A cysteine sits partway along a helix of the bacterial protein YdfA, with a leucine and a tyrosine just before it. That helix and the protein's acidic tail framed the site for our antibody Fv. Every structure and binding effect here was computed, not measured in a laboratory.

The target: MDEERVFSLSYEQLTRFAERRIRECNLDSQGAIYLCESAKAGAVLIFWHELAINGYASMNAIKRQELIDADFQRLRKLIWPEDDR

The starting antibody: VH: EVQLQESGPSLVKPSQTLSLTCSVTGDSFFFPVVSWIRKFPGNKLEYMGYINYKDKTEYHPSLKSRISITRDTSKNQHYLQLSSVTTEDTATYYCANFPNGYWGEGTLVTVSA VL: DIVLTQSPATLSVTPGDSVSLSCRASQSVSSYLHWYQQKSHESPRLLIKYATTLESGIPSRFSGSGSGTDFTLSINSVETEDFGMYFCQQLGGDPVTFGGGTKLEIK

Numbering ran sequentially along each chain, and each step mutated the incumbent, the best design so far.

## Step 1

Upon mutating K to R at heavy-chain position 54 and Y to I at light-chain position 50, the complex was predicted to form less readily. The lysine had only grazed target D83 and D84, whereas the tyrosine had touched target C36 and K40 and hydrogen-bonded to the C36 backbone. Isoleucine lacks that hydroxyl, but with paired mutations and no reliable pose, the cause stayed open.

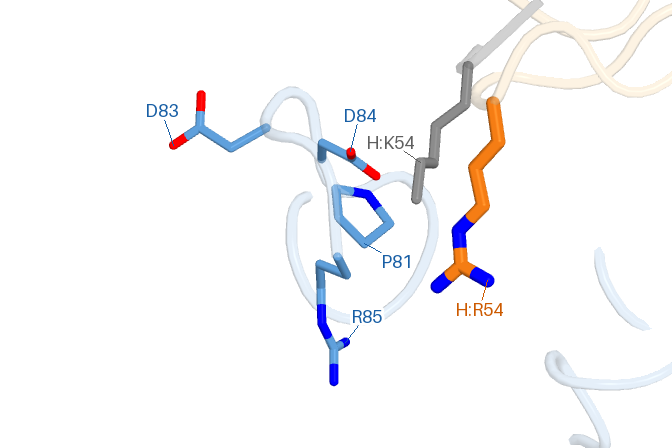
Heavy-chain K to R at position 54, overlaid on the earlier pose near target D83 and D84, with the old side chain gray, the new orange and target residues blue. Throughout, dashed lines are the polar contacts of just the one model drawn; the text follows the consensus of the predictions, so the two can differ.

## Step 2

Changing Y to W at light-chain position 32 weakened predicted affinity. The tyrosine had rested against target I33 and C36. The larger ring may have fitted poorly, though no trustworthy pose emerged.

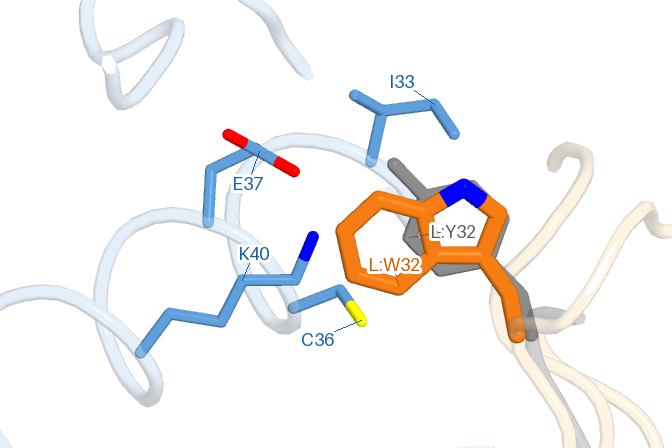
Light-chain Y to W at position 32, overlaid on the earlier pose near target I33 and C36.

## Step 3

When the binder took on P to V at heavy-chain position 99, modelled binding hardly changed. Proline had touched target L35. Valine, also small and nonpolar, could not be placed with confidence.

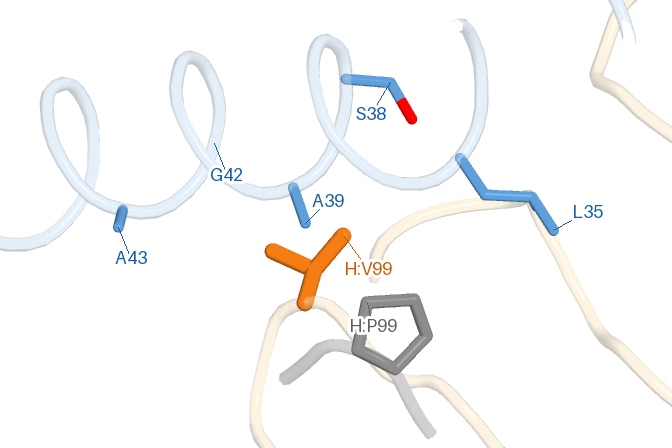
Heavy-chain P to V at position 99, overlaid on the earlier pose near target L35 and A39.

## Step 4

For F to K at heavy-chain position 30, the computed verdict was stabilizing, and the variant became the incumbent. Lysine kept phenylalanine's contact with target I46 but dropped F72. Heavy-chain Y53 gained a hydrogen bond to the target P81 backbone, while heavy-chain F29 let go of target R76. These trades did not clearly explain the gain.

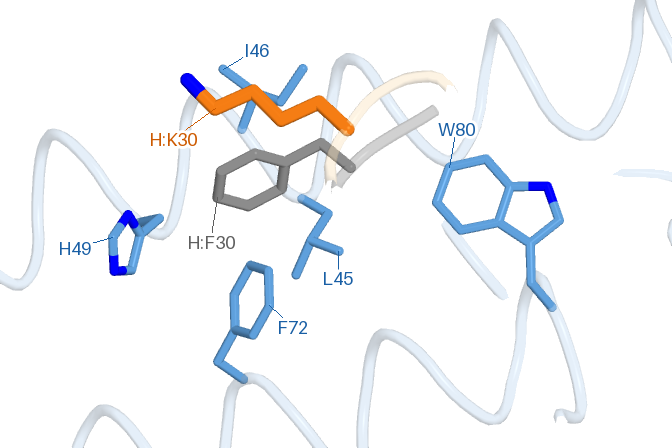
Heavy-chain F to K at position 30, near target I46 and F72.

## Step 5

With P to F at heavy-chain position 99 and Y to N at light-chain position 32, the modelled complex formed less readily. Phenylalanine left target L35 for G42, A43 and I46, keeping A39. Asparagine held target C36 but lost the tyrosine's contact with I33 and hydrogen bond to E37. Either could have been responsible.

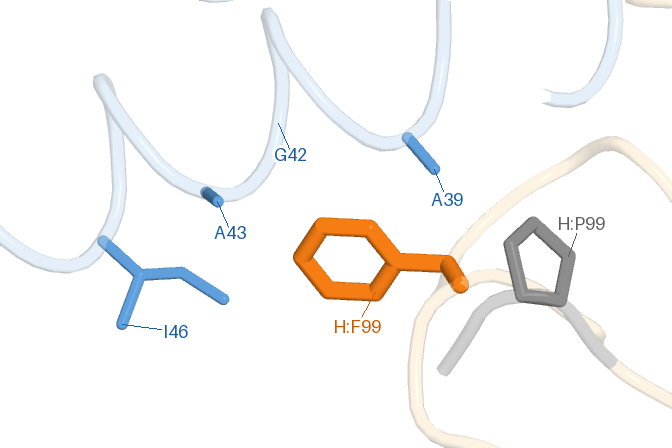
Heavy-chain P to F at position 99, with the old binder overlaid on the new pose, near target A39, G42, A43 and I46.

## Step 6

Mutating N to F at heavy-chain position 52, in CDR-H2, improved predicted affinity and was kept. Neither residue touched the target consistently in this comparison. However, heavy-chain Y53 traded its P81 bond for contact with target Y34, and heavy-chain K54 hydrogen-bonded to the target E82 backbone, so the loop may have settled differently.

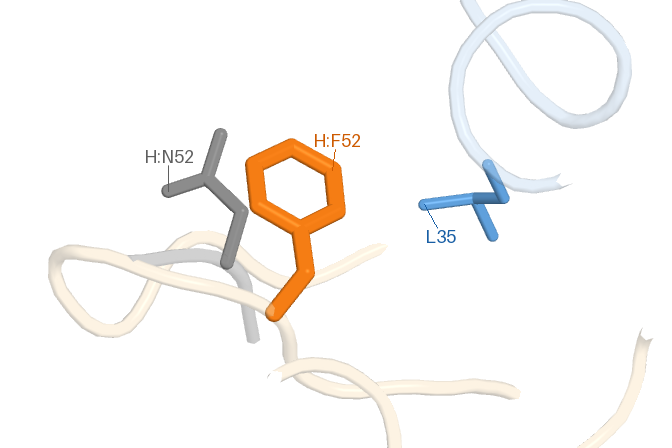
Heavy-chain N to F at position 52, near target L35.

## Step 7

Taking on P to N at heavy-chain position 32 and P to V at heavy-chain position 99 improved modelled binding, and both were carried forward. Asparagine stayed against target W80, and valine kept L35 and C36 but lost A39. Light-chain Y50 also lost its backbone hydrogen bond to target C36. The contacts offered no explanation, and neither mutation could claim the credit alone.

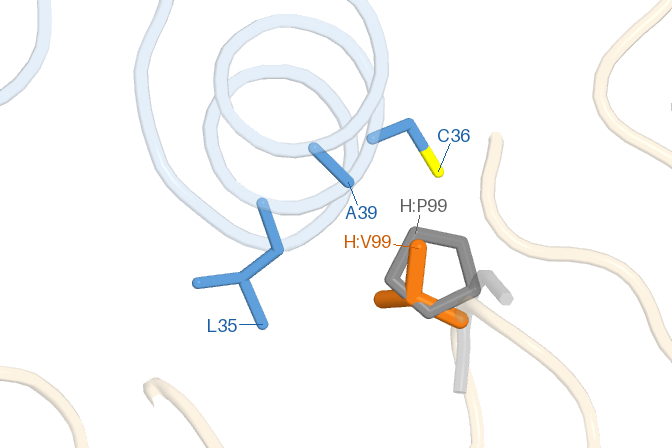
Heavy-chain P to V at position 99, near target L35, C36 and A39.

## Step 8

For F to Y at heavy-chain position 52 with Y to H at light-chain position 50, the prediction was destabilizing. The new tyrosine lay against target Y34 and L35, as the incumbent's phenylalanine now did. The smaller histidine lost target K40 and only brushed C36, making it the likelier culprit.

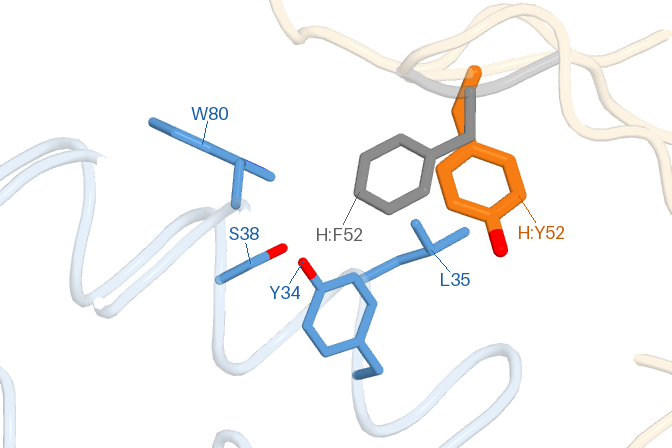
Heavy-chain F to Y at position 52, near target Y34 and L35.

## Step 9

Upon mutating Y to N at light-chain position 32 alone, the complex was predicted to form far less readily. No dependable pose emerged, but asparagine was probably too short to cover target I33 and C36 while reaching E37. Since tryptophan had also fared worse, tyrosine's particular shape and hydroxyl seemed to matter.

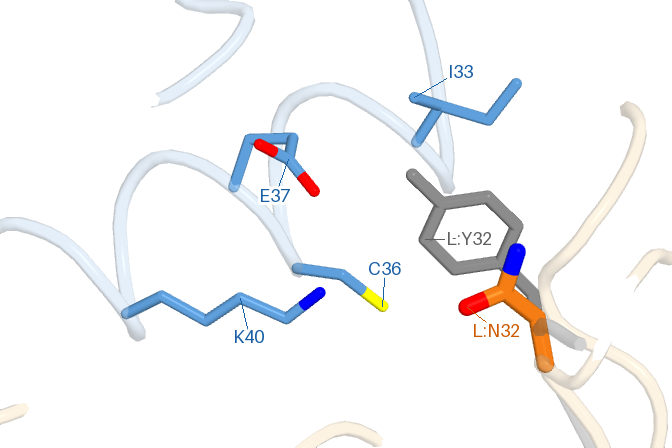
Light-chain Y to N at position 32, near target I33, C36 and E37.

## Step 10

Reverting F to N at heavy-chain position 52 sharply weakened predicted affinity. Asparagine hydrogen-bonded to target Y34 but gave up L35, and the light chain lost its hold on target E37 and K40. A polar bond apparently could not replace a ring covering this hydrophobic patch.

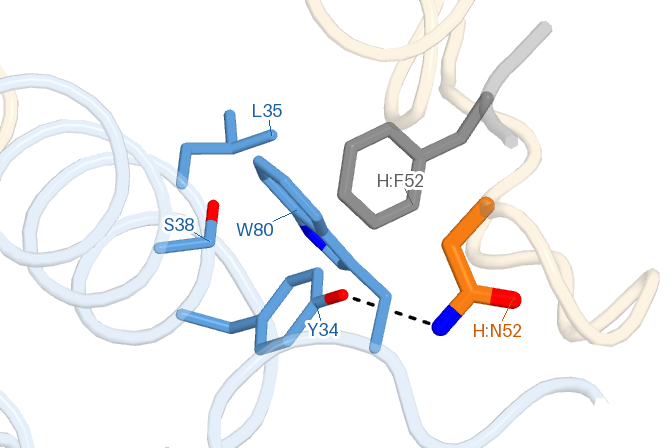
Heavy-chain F to N at position 52, near target Y34 and L35.

## Step 11

When the binder took on Y to K at light-chain position 50, the computed result was a large loss of binding. Tyrosine had lain against target C36 and K40. Lysine removed that ring and may have been repelled by K40, though the pose was too uncertain to tell.

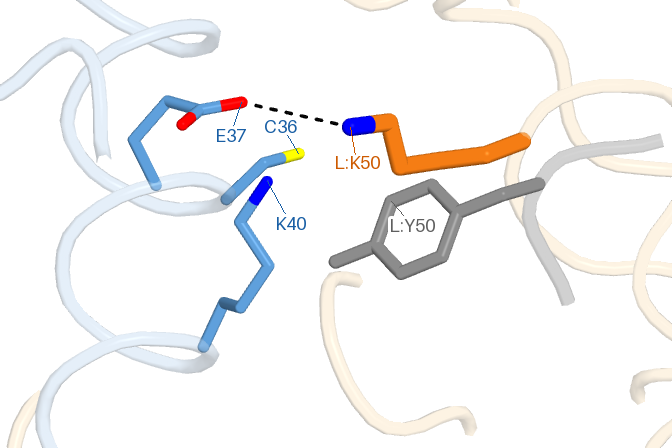
Light-chain Y to K at position 50, near target C36 and K40.

## Step 12

For F to Y at heavy-chain position 31 with E to D at heavy-chain position 58, the computed verdict was stabilizing, and both joined the incumbent. Where phenylalanine had made no lasting contact, tyrosine met target R76 and W80 and hydrogen-bonded to D83. Heavy-chain K30 also formed a salt bridge with target D83. Position 58 made no stable contact either way, so tyrosine was the more plausible contributor, though never tested alone.

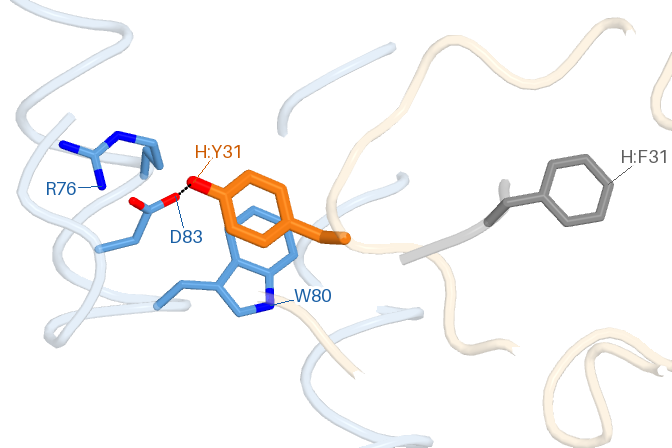
Heavy-chain F to Y at position 31, with the old binder overlaid on the new pose, near target R76, W80 and D83.

## Step 13

Upon mutating V to W at heavy-chain position 34 and K to R at heavy-chain position 54, the modelled complex formed about as readily, so the incumbent stayed. Position 34 engaged the target with neither residue. Arginine kept the hydrogen bond to the target E82 backbone but traded D83 for the like-charged R85.

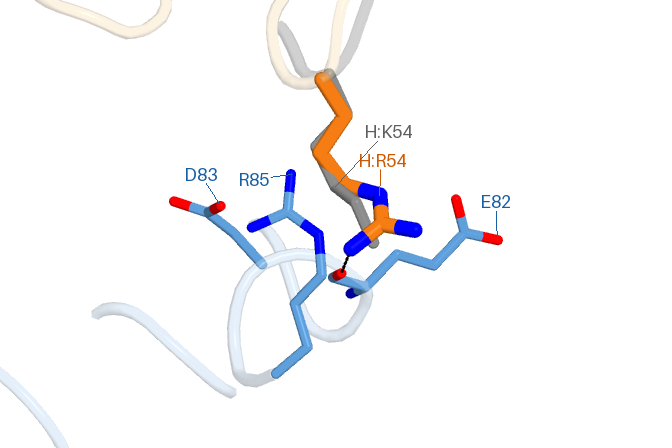
Heavy-chain K to R at position 54, near target E82, D83 and R85.

## Step 14

On its own, K to R at heavy-chain position 54 left predicted affinity essentially as it was and was not kept. Arginine lost target D83 but preserved the E82 backbone bond, suggesting that either basic residue served. In hindsight, this pointed toward the light-chain isoleucine in step 1.

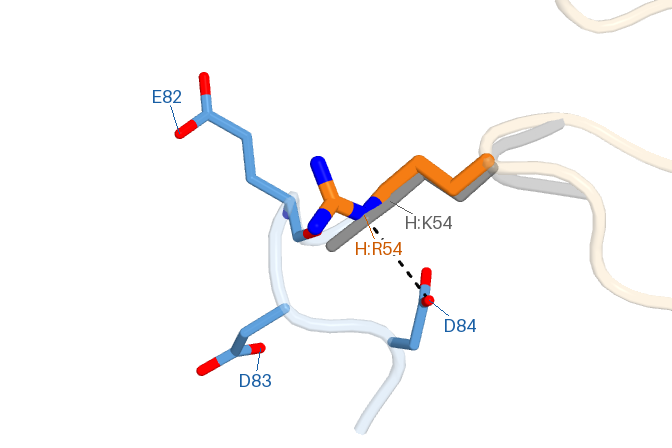
Heavy-chain K to R at position 54, near target E82 and D83.

## Step 15

Taking on K to E at heavy-chain position 30 brought little change in modelled binding, and the incumbent stood. The salt bridge to target D83 vanished, as did the contacts of heavy-chain Y31 and Y53 with that residue. Those interactions were apparently dispensable, perhaps because water competes well for charges on a chain's tail.

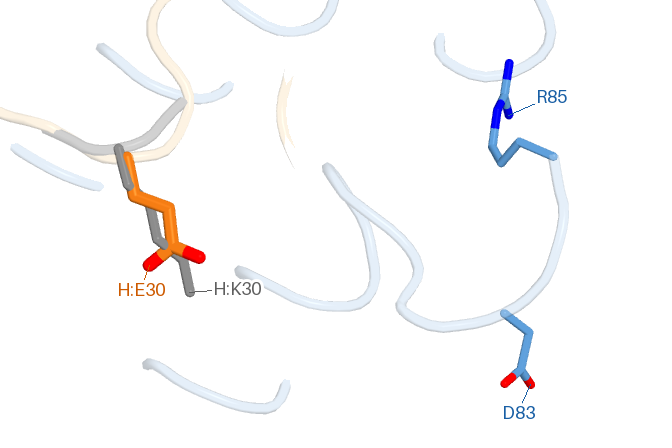
Heavy-chain K to E at position 30, near target D83 and R85.

## What the target wanted

The best design came from step 12, with a confidently modelled interface and predicted binding far better than at the start. It carried heavy-chain K30, Y31, N32, F52, D58 and V99, and an unchanged light chain.

Its sequence: VH: EVQLQESGPSLVKPSQTLSLTCSVTGDSFKYNVVSWIRKFPGNKLEYMGYIFYKDKTDYHPSLKSRISITRDTSKNQHYLQLSSVTTEDTATYYCANFVNGYWGEGTLVTVSA VL: DIVLTQSPATLSVTPGDSVSLSCRASQSVSSYLHWYQQKSHESPRLLIKYATTLESGIPSRFSGSGSGTDFTLSINSVETEDFGMYFCQQLGGDPVTFGGGTKLEIK

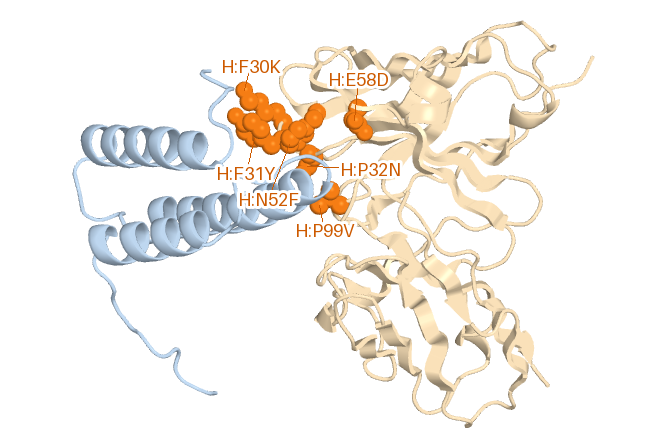
The final complex, with the target pale blue, the binder pale orange and side chains that differ from the start as orange spheres.

Above all, the predictions favored aromatic cover for the target helix from I33 to K40: tyrosines at light-chain positions 32 and 50 around target C36, and phenylalanine at heavy-chain position 52 over target Y34 and L35. A compact nonpolar residue suited heavy-chain position 99. Toward the tail, they favored tyrosine at heavy-chain position 31 beside target W80, with the caveat that it arrived in a pair. They accepted either basic residue at heavy-chain position 54 and either charge at heavy-chain position 30.

They argued against replacing either light-chain tyrosine, against trading the ring at heavy-chain position 52 for a small polar side chain, and against counting on a salt bridge to target D83 for affinity.